A nanobody against Branchiostoma DCDC2

An arginine on a strand of the target, DCDC2 from Branchiostoma, gave this site its character: the starting nanobody met it with a tyrosine, a methionine and an aspartate. Every structure here, and every gain or loss in binding, was computed rather than measured.

Target sequence: MSSLQAAQAVRTVHIHKNGDKFQDPKKFVVNQRQCPDMDTFLDEVTKKMGPTSRGPLRRIHTPNTGHQVPHLQDLQPGQHYVAAGNERFEKMK

Starting nanobody: QVQLVESGGGLVQAGGSLRLSCAASGFTFNILGMYWYRQAPGKEREWVAAIMMKSGTLRYADSVKGRFTISRDNAKNTVYLQMNSLKPEDTAVYYCNVDERLPSGDVEDYWGQGTQVTVSA

Numbering runs sequentially along each chain, without an antibody scheme. That arginine, target Arg58, followed a loop whose Arg54 and Pro56 lay against the nanobody's framework. Nearby, a target helix presented the acidic Asp39 and Asp43. The starting design served as the first running best.

Trial 1 combined K54V in CDR2 with D99W in CDR3. Binder Lys54 had formed a salt bridge with target Asp37, and binder Asp99 another with target Arg58. The modelled interaction got weaker. The nanobody settled in a different pose, with Trp99 against target Thr46, Pro51 and Pro56 and Val54 lacking a steady partner. The lost charge pairs had probably helped set its orientation.

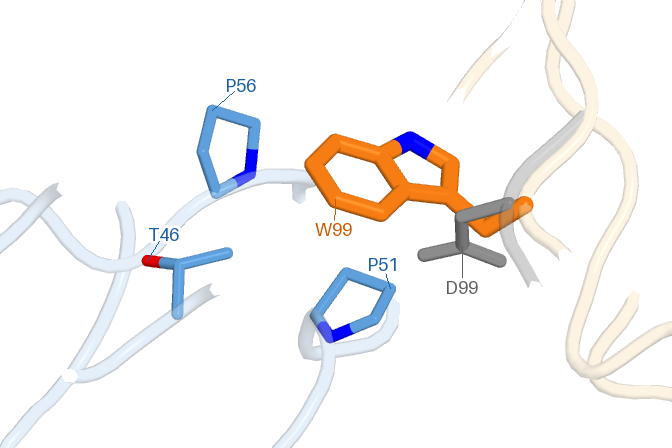
D99W with target Thr46, Pro51 and Pro56, the old binder laid onto the new pose (old side chain gray, new orange, target blue). These views use one predicted model apiece and draw its polar contacts as dashes; the text goes by what most predictions agree on, which may be fewer bonds.

Trial 2 made M52W and V107Y. Binder Met52 had rested against target Arg58, while binder Val107 hydrogen-bonded through its backbone to target Gln68. The pair was predicted to weaken binding greatly. No reliable pose emerged; crowding by the larger rings was possible, but neither could be singled out.

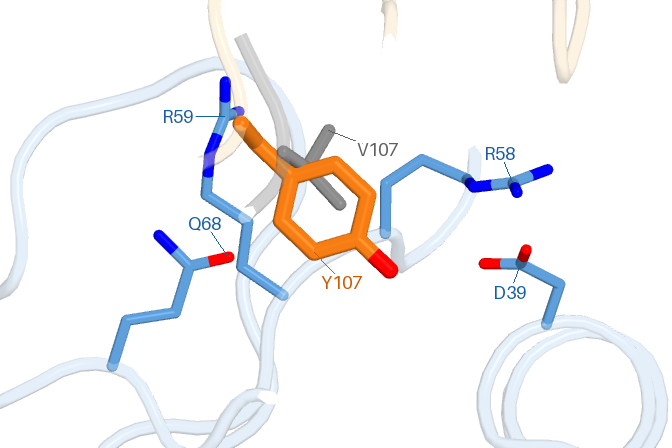
V107Y laid onto the earlier pose, with target Asp39, Arg58, Arg59 and Gln68.

Trial 3 introduced K54Y and V107P, at the binder's salt bridge to target Asp37 and its backbone bond to target Gln68. Predicted binding fell sharply, and the nanobody could not be placed with confidence. Tyrosine lacks lysine's charge, and proline restricts the backbone and removes its amide hydrogen; either might have mattered.

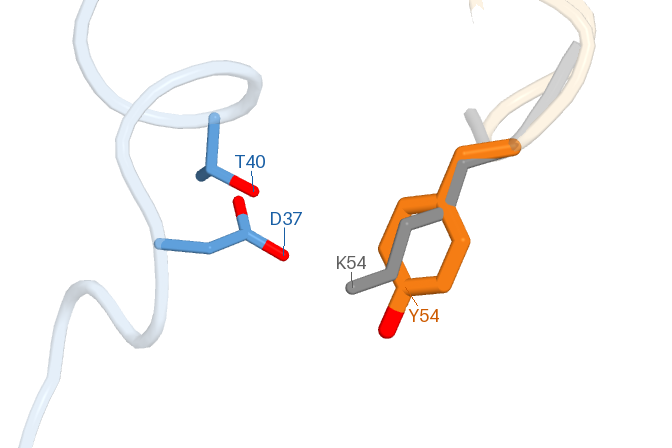
K54Y laid onto the earlier pose, with target Asp37 and Thr40.

Trial 4 paired Y35R in CDR1 with S55N in CDR2. Binder Tyr35 had lain against target Pro56 and Arg58, whereas binder Ser55 only grazed target Asp43. The modelled interaction became far weaker, with no dependable pose. A positive charge beside target Arg58 was a plausible cause, though it was not tested alone.

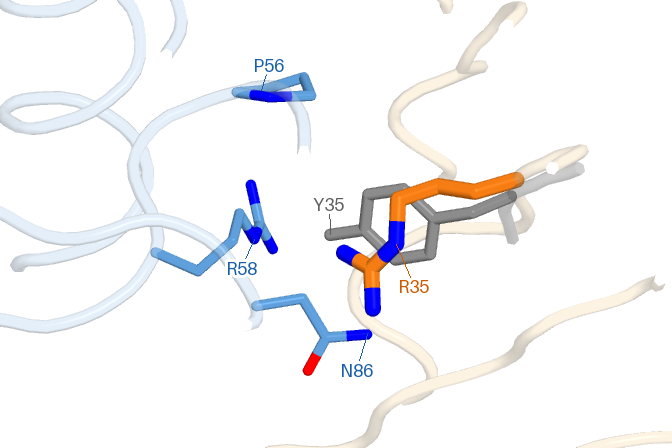
Y35R with target Pro56, Arg58 and Asn86.

Trial 5 replaced two binder arginines through R59S and R101Y. Binder Arg59 had hydrogen-bonded to the backbone of target Asp43 and leaned on Thr46 and Pro56. Binder Arg101 had touched target Met38, paired with Asp39 and bonded to the backbone of Pro70. A large loss of binding was predicted. The pose was uncertain, perhaps because the binder had shed positive charges facing an acidic helix.

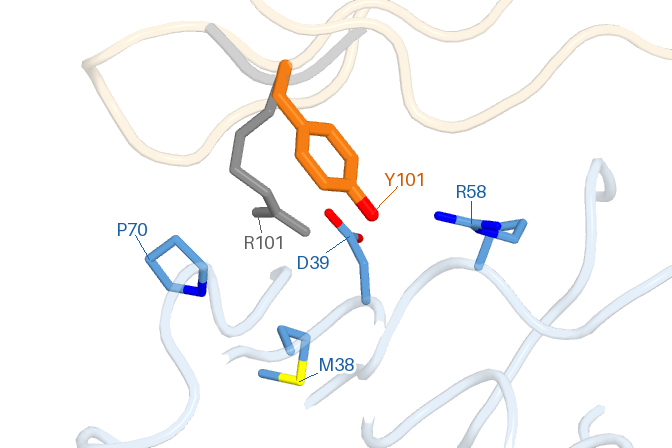
R101Y laid onto the earlier pose, with target Met38, Asp39, Arg58 and Pro70.

Trial 6 brought together M52D, R101F and S104W. Binder Met52 had contacted target Arg58, binder Arg101 had paired with target Asp39, and binder Ser104 had brushed target Pro70 and His71. Computed binding was much weaker, and no convincing complex formed. Phenylalanine could not keep the salt bridge, which may have been part of the cost.

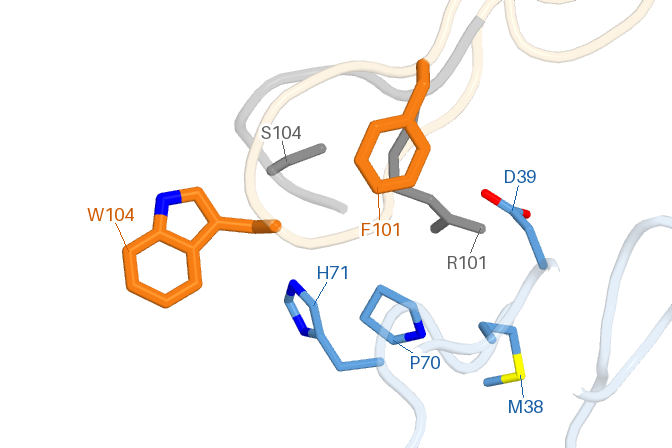
R101F and S104W laid onto the earlier pose, with target Met38, Asp39, Pro70 and His71.

Trial 7 made D99L and E108D in CDR3. Binder Asp99 had paired with target Arg58, while binder Glu108 had no lasting target contact. These mutations were predicted to weaken binding severely, leaving the pose unresolved. Removing the negative partner of Arg58 seemed the likelier cause.

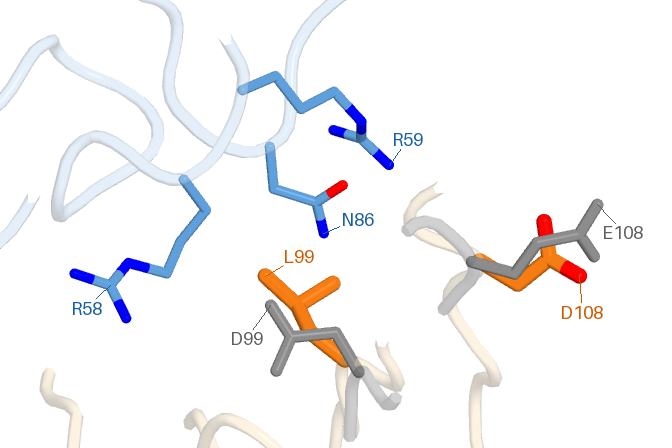
D99L and E108D with target Arg58, Arg59 and Asn86.

Trial 8, R59L with R101M, returned to the binder arginines that reached target Asp43 and Asp39. The modelled interaction weakened greatly and had no trustworthy geometry. Hydrophobic side chains apparently could not stand in for arginine's charge and hydrogen bonds at one or both positions.

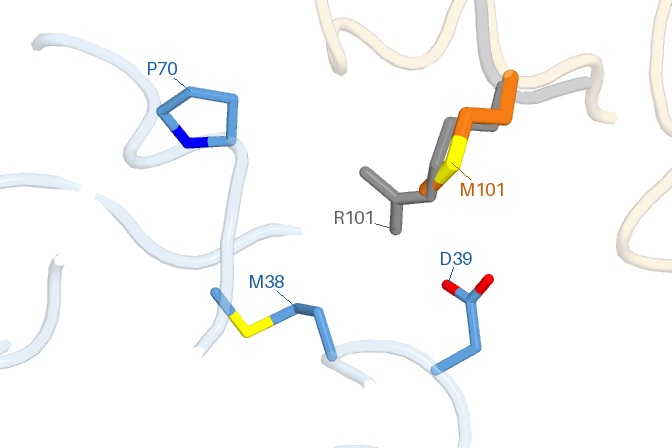
R101M laid onto the earlier pose, with target Met38, Asp39 and Pro70.

Trial 9 changed CDR3 with G105N and D106E. Binder Gly105 had skimmed target Pro70 and His71, and binder Asp106 target Gln68 and Pro70. Predicted binding dropped steeply, with no secure placement. Such faint contacts did not explain the loss, although the loop may have needed glycine's flexibility.

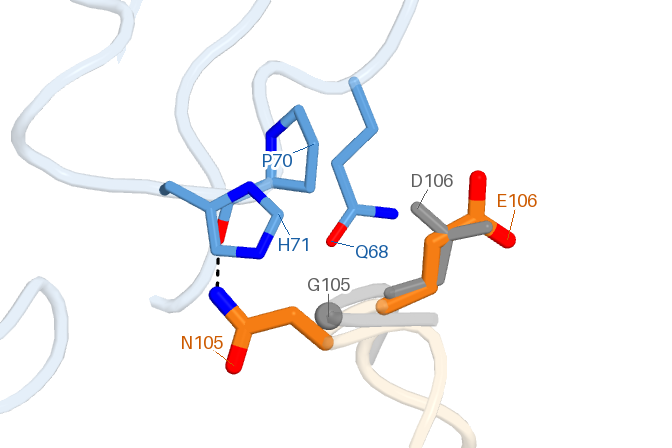
G105N and D106E with target Gln68, Pro70 and His71.

Trial 10 combined M52W and R59E. Binder Met52 had sat against target Arg58, and binder Arg59 against target Asp43, Thr46 and Pro56. The result was a far weaker modelled interaction without a credible pose. Glutamate may have been repelled by the acidic helix, and the tryptophan, shared with trial 2, was also suspect.

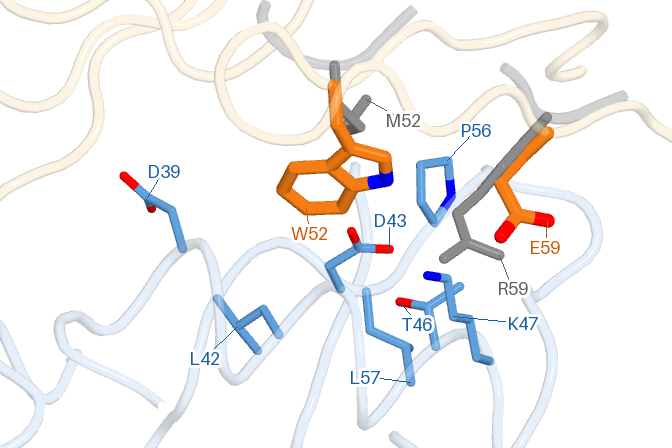
M52W and R59E with target Asp39, Leu42, Asp43, Thr46, Lys47, Pro56 and Leu57.

Trial 11 made Y35E and D109K. Binder Tyr35 had covered target Pro56 and Arg58; binder Asp109 had a salt bridge to target Arg59 and a hydrogen bond to target Asn86. Binding was predicted to weaken greatly. Binder Glu35 paired with target Arg58 but left Pro56, and binder Lys109 kept Asn86 but lost the salt bridge. Other contacts shifted both ways, with binder Trp47 losing its backbone bond to target Ser53. The new charge pair apparently could not offset the missing ring and a lysine near target Arg59.

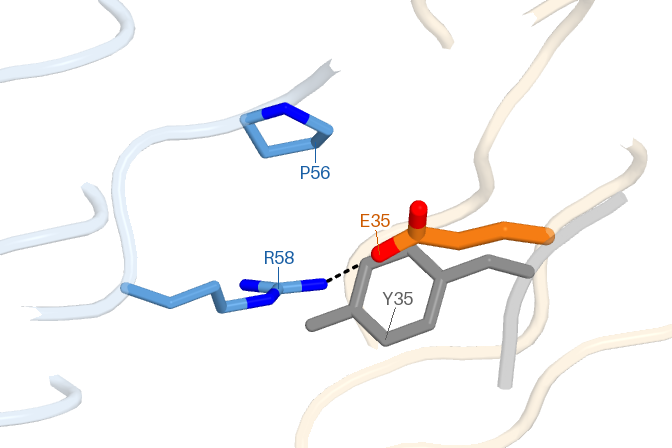
Y35E with target Pro56 and Arg58.

Trial 12 introduced Y35I and S104D, replacing the ring against target Pro56 and Arg58 and the serine near target Pro70 and His71. The modelled interaction got weaker. Binder Ile35 reached only target Arg58, and binder Asp104 stayed marginal. Although binder Asp99 gained a salt bridge to target Arg59, the framework lost backbone bonds to target Ser53 and Arg54, suggesting that tyrosine had helped seat that loop.

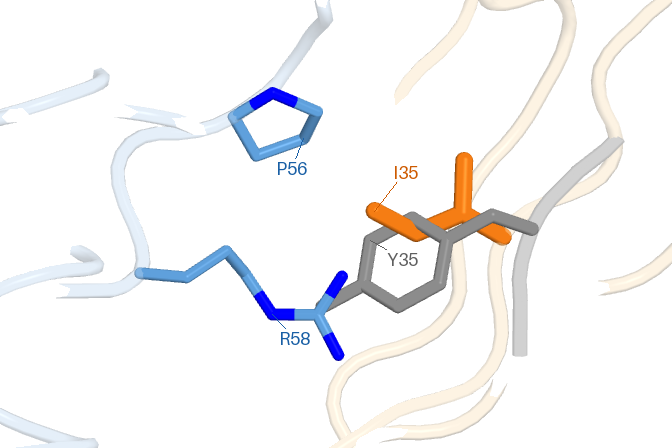
Y35I with target Pro56 and Arg58.

Trial 13, still on the starting design, made D106Y and V107L. Binder Asp106 had scarcely reached target Gln68 and Pro70, and binder Val107 had its backbone bond to Gln68. The pair was predicted to strengthen binding and became the running best. Binder Tyr106 now lay against target Gln68 and Pro70, while binder Leu107 exchanged the backbone bond for packing against target Arg58 and Arg59. Both plausibly covered more surface, since proline rings and arginine stems suit nonpolar partners.

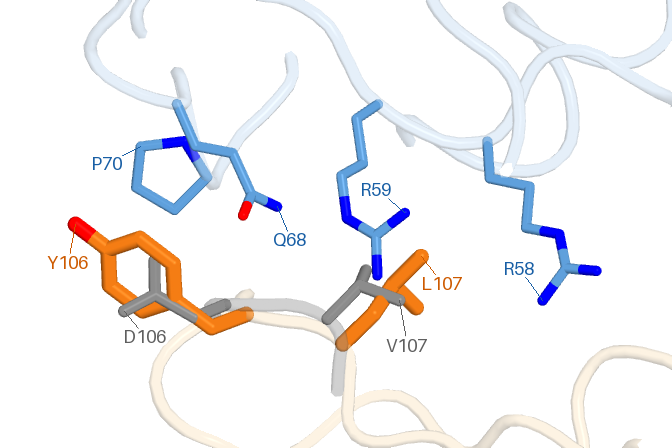
D106Y and V107L with target Arg58, Arg59, Gln68 and Pro70.

Trial 14 added D99E, R101H and P103H to that design. Binder Asp99 had paired with target Arg58, binder Arg101 had engaged target Met38 and Asp39, and binder Pro103 had grazed target His71. Computed binding fell far below the running best, and no pose was reliable. Glutamate's extra length or histidine's shorter, mostly neutral side chain might have broken the salt bridges, or losing proline might have loosened the loop.

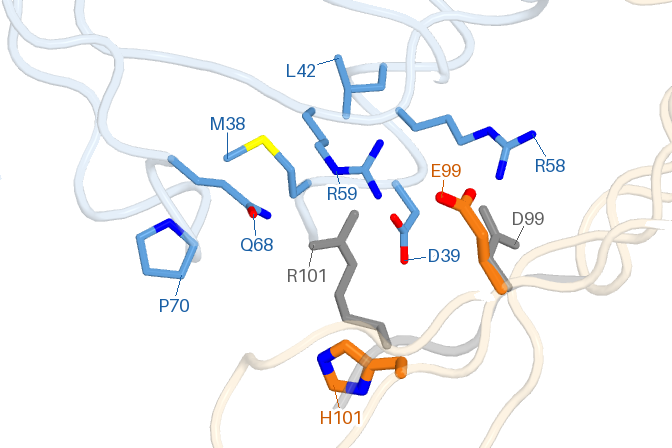
R101H and D99E laid onto the earlier pose, with target residues including Met38, Asp39, Arg58 and Arg59.

Trial 15 made L32F and M52L on the trial 13 design, where binder Leu32 contacted target Asp39 and binder Met52 now only brushed target Asp43. The modelled interaction got stronger, and both mutations were carried forward. Binder Phe32 spanned target Asp39, Leu42 and Arg58, and binder Leu52 met target Asp43 and Pro56. Better filling between helix and strand probably outweighed the loss of binder Leu107's contact with target Arg59 and binder Asp109's bond to target Asn86.

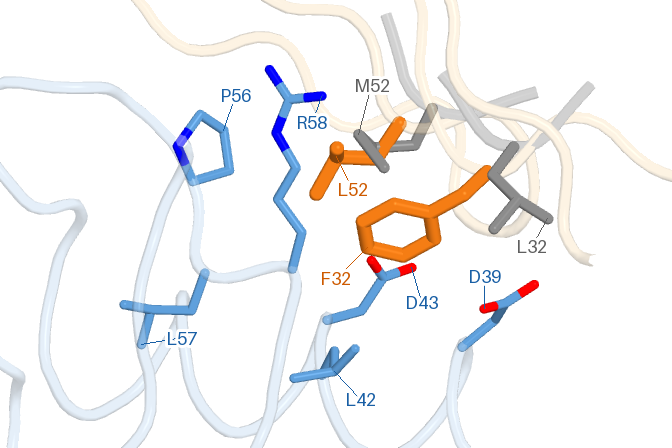
L32F and M52L with target Asp39, Leu42, Asp43, Pro56, Leu57 and Arg58.

Trial 16 added S55T, T57S and L58I in CDR2. Binder Ser55 by then hydrogen-bonded to target Asp43, while binder Thr57 and Leu58 had no steady target partners. Predicted binding strengthened, and all three were kept. Binder Thr55 retained the bond and added packing, and binder Ser57 also bonded to Asp43; binder Ile58 stayed out of contact. Elsewhere, binder Arg59 gained a salt bridge to Asp43 and binder Lys54 pressed against target Asp37, though binder Leu52 left target Pro56. The fuller polar network around Asp43 was the likely benefit.

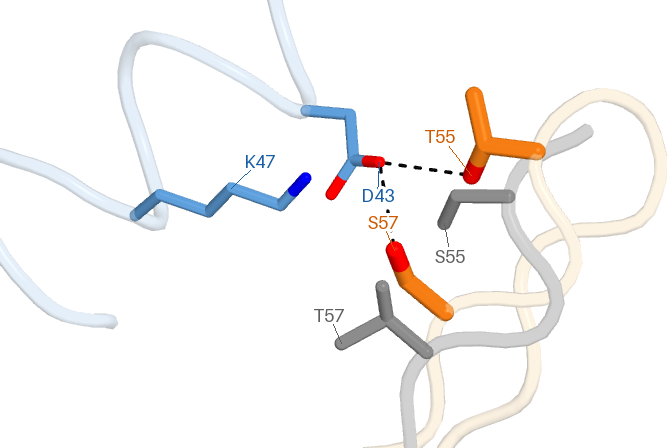
S55T and T57S with target Asp43 and Lys47.

The trial 16 design was the best overall, carrying L32F, M52L, S55T, T57S, L58I, D106Y and V107L. It was predicted to bind far more strongly than the start, with a confidently modelled interface.

Final nanobody: QVQLVESGGGLVQAGGSLRLSCAASGFTFNIFGMYWYRQAPGKEREWVAAILMKTGSIRYADSVKGRFTISRDNAKNTVYLQMNSLKPEDTAVYYCNVDERLPSGYLEDYWGQGTQVTVSA

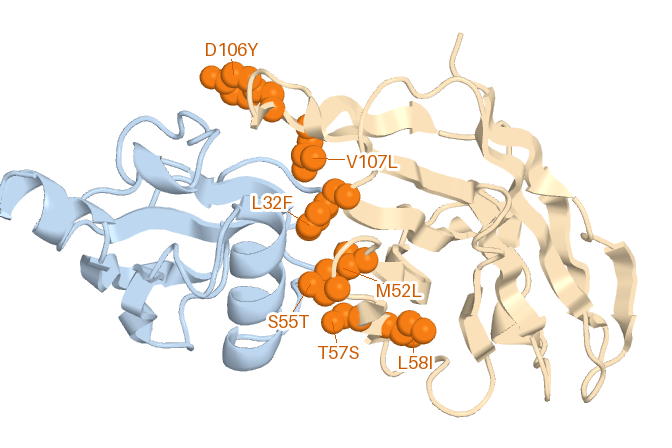
The whole final complex, target pale blue and binder pale orange, with side chains that differ from the start as orange spheres.

The predictions favored a binder that matched the target's charges: Asp99 against target Arg58, Glu44 against target Arg54, and Lys54, Arg101 and Arg59 against target Asp37, Asp39 and Asp43, respectively. They favored aromatic rings at binder positions 35 and 47 over target Pro56, at 32 beside target Leu42 and at 106 over target Pro70. Leucines suited binder positions 52 and 107, and small hydroxyl side chains at 55 and 57 suited target Asp43. They disfavored designs that disturbed the binder's salt bridges, replaced its Tyr35 or Gly105, or put tryptophan at 52, although each of those changes was only tried alongside other mutations.